# A minibinder interface on a TY-Chap central domain

## The two chains and the site

The target, a TY-Chap central domain-containing protein from Intrasporangiaceae, had the sequence: MSDPTALPNFTPSTGGPAQGGDDAPAEAPLRDRVNEALTELGVESRIDDDGDVAFAFEDQQLFVRCADDESNVLRVFGQWSLEDPVPADELERLKISNDVNVAFNLVKAAVANDTLLVTSEHILPRGADVRGLLGIAVPLVIQGVQLWHQRATGQVPGMQPGEGEPGADAAAPAPGEGELPR

The 94-residue starting binder was: MRELVPIDGDDADDADLTEEDRRHIDVLVRIYARAVVESDELLDAVERHYESVVALYRGSGGYDAEHRRMMRGQAAFWKRLARRLYEVKERAAR

Backbone model:
């Protein structure tokens, strides 16, 4: 007689109860340093209900998630809903995401459930230059989503990149040439 | 520092780095300089990441030339960062 409802539910912990570093002390220093750094960069921010530092940059809603464990990972990211004229085909969306991932050293694009995530994730040692890091990561997330959208909408390298948009990146990629913008 | 795996059988690195890459490497070196002096863990992690990027580039034979060039550029970026951090660690240890 087998019992199909007997599932492993919970693994007992054998580790010590060293649960220091809960949300209080780790959250306040790094999150506060991020808020200060954004203010120094001229960016207004707030803490949202998930505990992320929320801010707008170039008309995009972005977030900084500060890890509250020993990983010391800082994540700068944004999320976008995918709608027409972006391709609906899952394989095409994955190919576009791969284009972004190979083009950037410090950016990752992922797609799931009609949502695009673009993120820049960093290990942040004690005393690190948070302002310097955000000064790199925030523009890179924006550049990542811009490339993703440019590839998704069929920009043709070699066409005049200024068709109604002066001052944008001039290095538009060509389809079928295999070159990606920087 | 362990000897880093060559990207493509040679050790060229400047031809694969953009000006933006160099600026980002400078900032990252500043961010990580104290940590690499205080412990081997960060430099080891950067070296392991470089090795993983090289492995991805070496496994990319089915991709077109532009994708492979971009993957090579990523390997060069992490190689240069690892070398820069090693130099910081060595200078401090002298």
């Amino acid at each position: 007689m087998s019992d199909p409802t007997a599932l492993p539910n919970f693994t007992p912990s054998t580790g010590g109860p060293a649960q220091g570093g809960d949300d209080a002390p780790a959250e306040a220093p790094l999150r506060d340093r991020v808020n200060e750094a954004l203010t120094e960069l001229g960016v207004e921010s707030r803490i949202d209900d998930d505990g992320d530092v929320a801010f707008a940059f170039e008309d995009q809603q972005l977030f900084v998630r500060c890890a509250d464990d020993e990983s010391n990972v800082l994540r700068v990211f944004g999320q976008w809903s995918l709608e027409d004229p972006v391709p609906a085909d899952e394989l095409e969306r994955l190919k576009i995401s791969n284009d972004v991932n190979v083009a950037f050293n410090l950016v990752k694009a992922a797609v799931a459930n009609d949502t695009l995530l673009v993120t820049s994730e960093h290990i942040l040692p004690r005393g690190a230059d948070v302002r310097g890091l955000l000064g790199i990561a925030v523009p890179l997330v924006i550049q990542g989503v811009q490339l993703w959208h440019q590839r998704a909408t069929g920009q043709v390298p070699g066409m005049q990149p200024g068709e109604g948009e002066p001052g944008a990146d001039a290095a538009a990629p060509a389809p079928g040439e295999g070159e990606l913008p920087r | 520092m362990r000897e880093l795996v060559p990207i493509d059988g040679d050790d060229a690195d400047d031809a694969d780095l953009t000006e933006e890459d160099r600026r980002h490497i400078d900032v990252l070196v500043r961010i990580y300089a104290r940590a690499v002096v205080e412990s081997d863990e960060l430099l080891d992690a950067v070296e392991r990441h470089y090795e993983s990027v090289v492995a991805l580039y070496r496994g990319s034979g089915g991709y077109d030339a532009e994708h492979r060039r971009m993957m090579r550029g990523q390997a060069a970026f992490w190689k240069r960062l690892a070398r820069r951090l090693y130099e910081v660690k060595e200078r401090a240890a002298r």

Binder helix 1 lay along target L133, I136 and L140 and reached the strand and loop spanning I123 to D129. Binder helix 3 covered target residues D99 to L106. All structures and outcomes were computed, not measured, and may be mistaken. Substitutions always refer to the binder, and each trial was compared with the best design so far, called the working design.

## Helix 3 and the pocket beside P125

When L42→V and M70→N were introduced in trial 1, predicted binding improved. Position 42, in helix 2, had no stable target contact before or after. In helix 3, N70 rested against target V102 and A103 as methionine had, while binder I31 gained contact with target P125. A long hydrophobic side chain was evidently dispensable at position 70, although neither substitution could be credited alone. Both entered the working design.

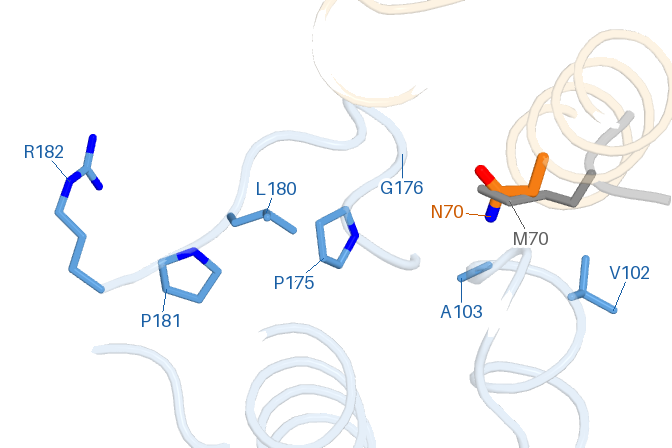
M70→N beside target V102 and A103, with the old side chain gray, the new one orange and target residues blue. The close-ups each come from a single predicted structure, whose polar contacts are dashed; the description keeps to bonds found in a majority of the models.

With E20→K, I31→L and E66→K, the binder appeared in trial 2 to bind far less tightly, and no reliable complex was predicted. Binder E20 had no lasting contact, but I31 had leaned on target P125 and L133, and E66 had formed a salt bridge with target R151. Lysine at position 66 would set like charges together, a plausible contributor. The working design was unchanged.

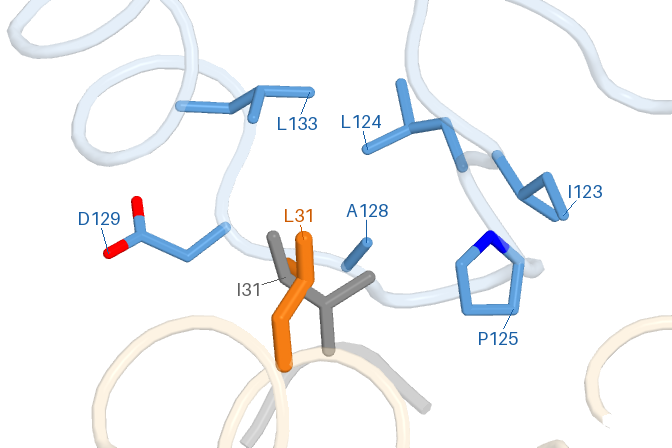
I31→L near target P125, A128 and L133.

Where I31→L, N70→M and A76→V were made, in trial 3, predicted affinity slipped. Binder L31 kept target L133 but exchanged P125 for L124 and A128. M70 met the same target residues as asparagine, and position 76 stayed out of contact. Leucine branches farther from the backbone than isoleucine and may have fitted differently, but its effect was not isolated.

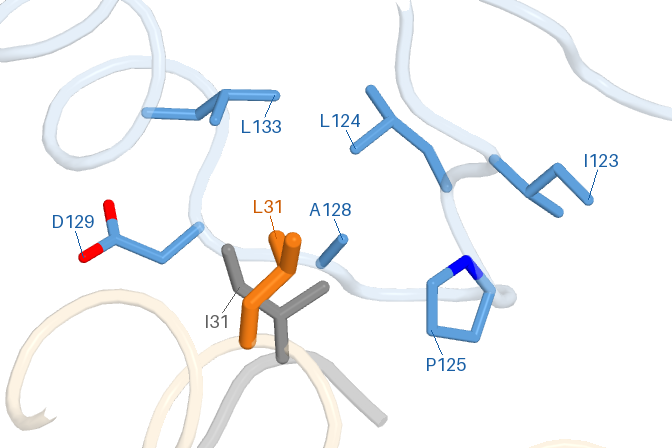
I31→L with target L124, P125, A128 and L133.

For E66→I and F77→M, in trial 4, the prediction was much weaker binding. Isoleucine could not maintain the salt bridge to target R151, while M77 still touched target N105 and L106, with a flexible chain in place of a flat ring. The binder shifted, and its D21 lost a hydrogen bond to target N105. Both trials that removed E66 thus fared badly, suggesting that its charge mattered.

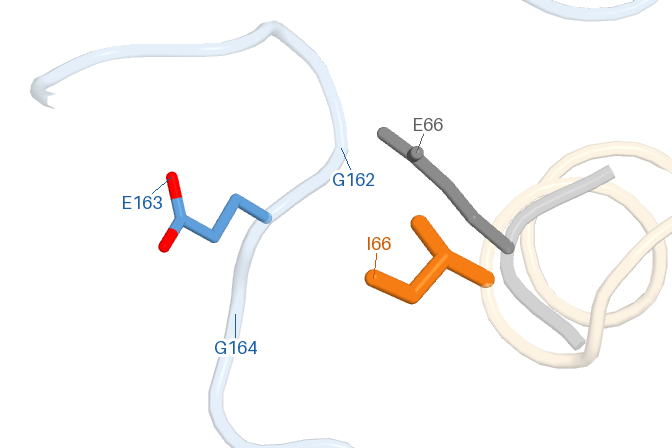
E66→I near target G162, E163 and G164, with the old binder superposed on the new pose.

When E20→D, I31→T and N70→I were introduced in trial 5, modelled binding weakened sharply. Position 20 remained out of contact, and I70 still met target V102 and A103. The more polar T31 only grazed the target loop and no longer engaged L133. The binder moved and lost its E66 salt bridge to target R151, perhaps because helix 1 was less well seated.

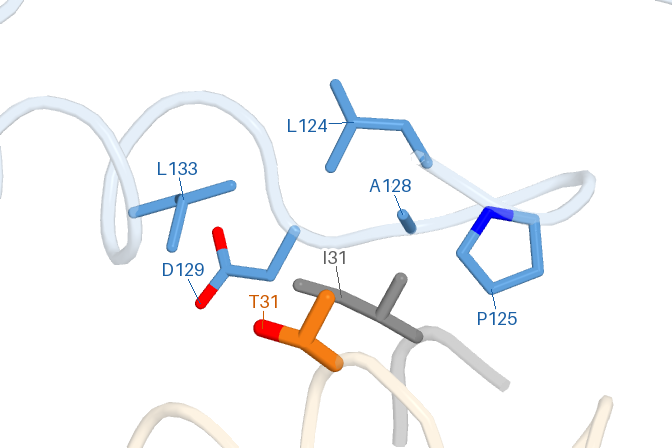
I31→T beside target L124, P125, D129 and L133.

## The length of helix 1

With E20→L and H24→L, in trial 6, the binder was predicted to bind less tightly. Binder L20 reached target L140, while L24 kept I136 but traded L140 for L106. Binder V27 moved from target I136 onto L133. Added hydrophobic side chains therefore rearranged the packing without apparent benefit, and the trial 1 sequence remained the working design.

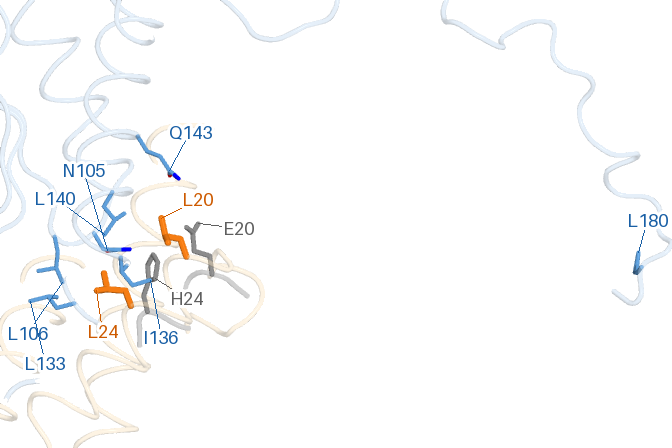
E20→L and H24→L near target L106, I136 and L140.

Where A35→G and G73→N were made, in trial 7, computed affinity fell. Glycine removed the methyl group that had rested on target P125, and it also tends to destabilize helices. Position 73 only brushed target N105 in either form, while binder M71 lost contact with target V102. The small hydrophobic contact at position 35 may have been worth keeping.

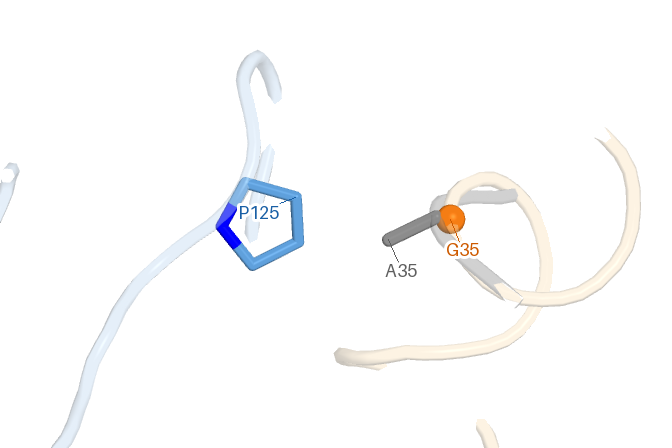
A35→G beside target P125.

For T18→H and H24→F, in trial 8, the prediction was weaker binding. Loop position 18 stayed clear of the target. F24 retained target I136 and L140 and added L106. Binder W78 gained a hydrogen bond to target N105, but D21 lost its own, Q74 lost packing there, and L28 left target L106. Both replacements of H24 had reached L106 in poorer designs, suggesting that a hydrophobic residue here disturbed its neighbours.

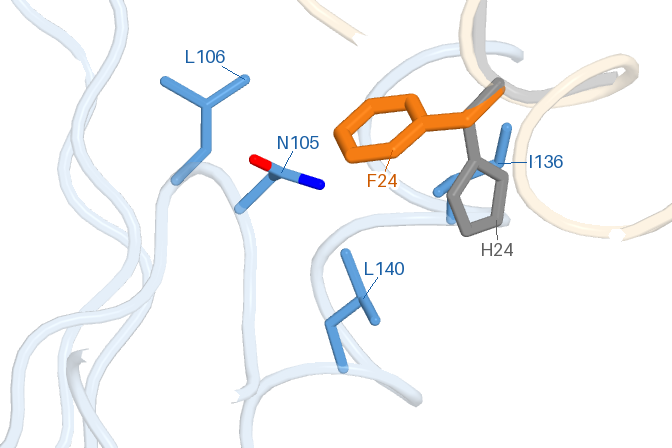
H24→F with target N105, L106, I136 and L140.

When I31→F, Y32→F and N70→M were introduced in trial 9, predicted binding stayed about the same. The binder nevertheless adopted a different pose. F31 met target L41, V43, F55 and F57, F32 met L41, L134 and G135, and M70 met D99, A103, L147 and R151. Phenylalanine lacks the hydroxyl with which Y32 could hydrogen-bond to the target I123 backbone. The result did not show that the original site tolerated these substitutions, and none was kept.

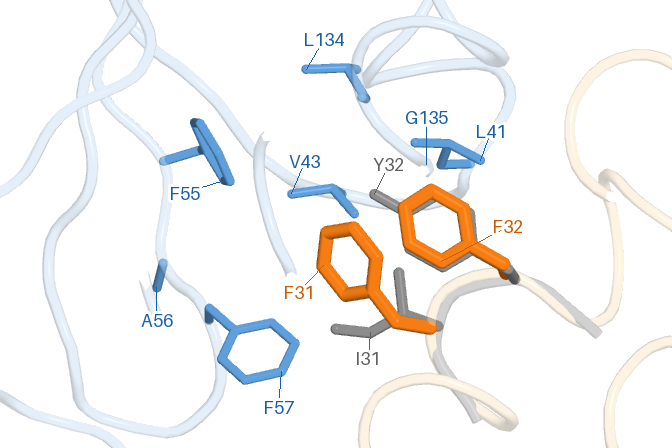
I31→F and Y32→F near target L41, F55, F57 and L134, with the old binder superposed on the new pose.

With E20→M, R30→E and Y32→I, in trial 10, predicted binding was far poorer and the binder could not be placed reliably. Binder R30 had formed a salt bridge with target D129, which glutamate would be expected to repel. Isoleucine could supply neither the ring nor the hydroxyl that Y32 had presented to target I123 and P125. Either loss might have outweighed the change at position 20, which had lacked a stable contact.

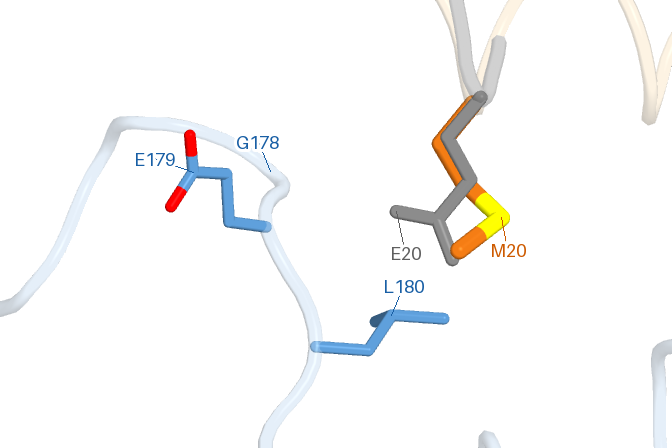
E20→M near target G178, E179 and L180, with the variant superposed on the earlier pose.

## Around Q143 and the P125–D129 loop

Where E20→Q, I31→A and R83→E were made, in trial 11, predicted affinity climbed. Binder Q20 formed a hydrogen bond to target Q143, which glutamate had not. A31 gave up target P125 but kept L133 and gained a backbone-to-backbone hydrogen bond with D129. Binder Y32 now also lay against target A128 and L133, and L28 against I136. The smaller side chain may have let helix 1 settle closer, although the substitutions were not tested separately. Position 83 remained out of contact. All three joined the working design.

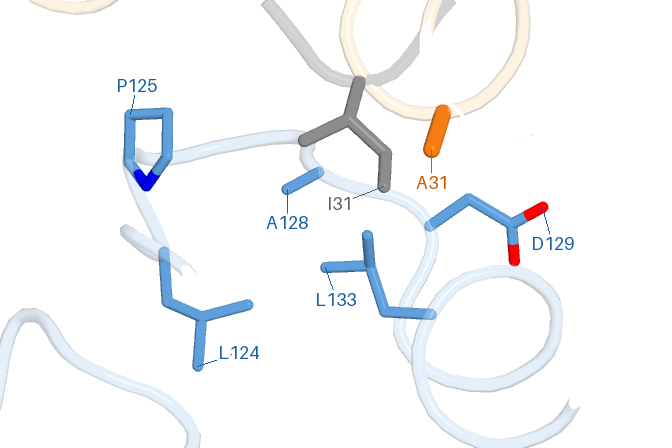
I31→A beside target P125, A128, D129 and L133.

For D21→S, A35→L and E38→G, in trial 12, the prediction was much weaker binding. S21 preserved the hydrogen bond to target N105, L35 still touched P125, and G38 lost only a marginal contact with R126. However, binder A31 lost its bond to target D129, and Y32 withdrew from A128 and L133. The bulkier leucine may have propped the helix away from the loop.

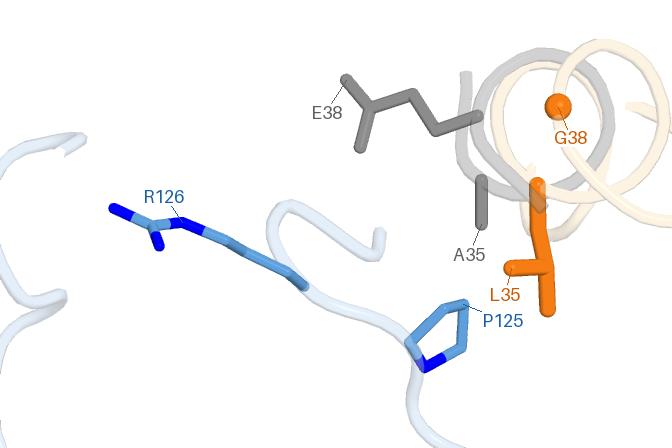
A35→L and E38→G beside target P125 and R126.

When V27→L and R34→F were introduced in trial 13, modelled binding stayed about the same. L27 kept target I136 but lost G132, position 34 merely skimmed G127 as before, and binder A45 gained contact with target I123. These positions appeared tolerant, but the substitutions were not carried forward.

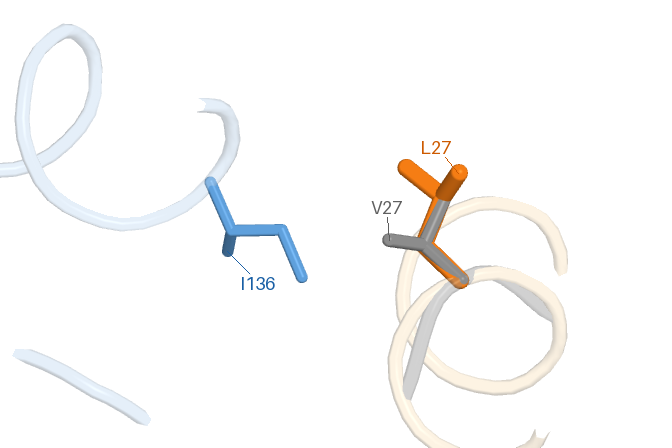
V27→L beside target I136, with the old binder superposed on the new pose.

With A31→R, E38→D and Q74→V, in trial 14, the binder was predicted to bind far less tightly, with no dependable pose. Valine could not reproduce the hydrogen bonds from binder Q74 to the backbone of target N101, V102 and F104. Arginine probably also crowded the close approach to target D129 and L133, whereas E38 had been peripheral.

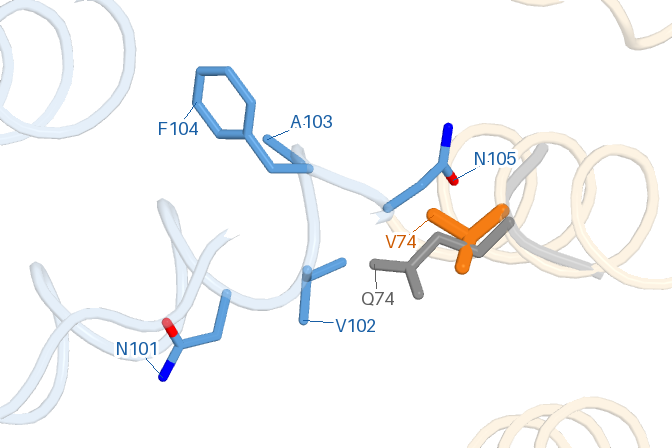
Q74→V near target N101 to N105, with the variant superposed on the earlier pose.

Where Q20→N, A35→D and E41→N were made, in trial 15, computed affinity dropped steeply and no convincing complex emerged. The shorter asparagine at position 20 may not have reached target Q143. Aspartate would place a charge against nonpolar target P125, which binder E41 had only lightly touched. None of the three was retained.

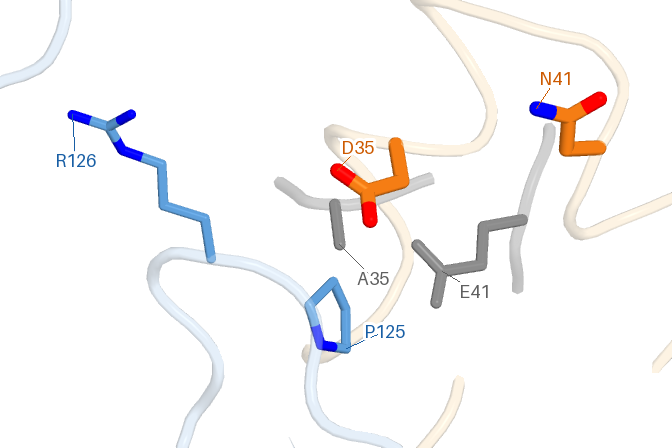
A35→D and E41→N near target P125 and R126.

## The interface as a whole

The best design came from trial 11 and was predicted to bind far better than the starting binder, with a confidently modelled interface. It carried E20→Q, I31→A, L42→V, M70→N and R83→E, and its V42 now lay against target I123 and P125.

Its sequence was: MRELVPIDGDDADDADLTEQDRRHIDVLVRAYARAVVESDEVLDAVERHYESVVALYRGSGGYDAEHRRNMRGQAAFWKRLAERLYEVKERAAR

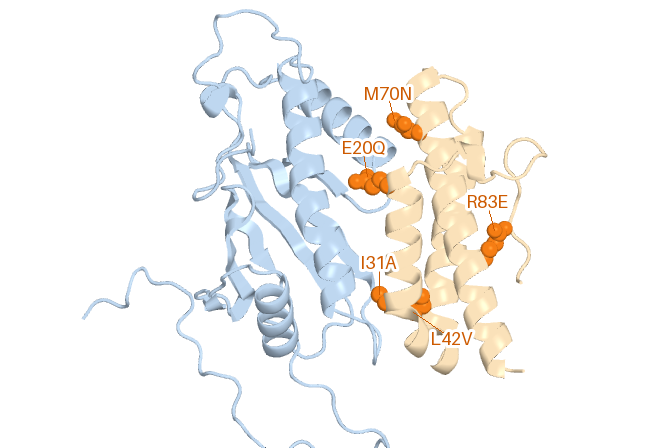
The final complex, with the target pale blue, the binder pale orange and side chains differing from the start as orange spheres.

The predictions favored a helix 1 that sat close to the target loop, with small, nonpolar alanines at binder positions 31 and 35 and Y32 bonding to the target I123 backbone. Binder H24, V27 and L28 covered the hydrophobic surface of target L106, I136 and L140, while Q20 and D21 supplied hydrogen bonds to target Q143 and N105.

On helix 3, the favored arrangement paired acidic E66 with target R151, H67 with D99, and the Q74 amide with the backbone of N101, V102 and F104. Binder N70 and M71 covered target V102, and aromatic F77 and W78 covered L106.

Because substitutions were always combined, the cautions remain inferences. The predictions argued against bulk or charge at positions 31 and 35, glycine at 35, hydrophobic replacements for H24, charge reversal at 30 or 66, and loss of the polar groups of Y32, E66 and Q74.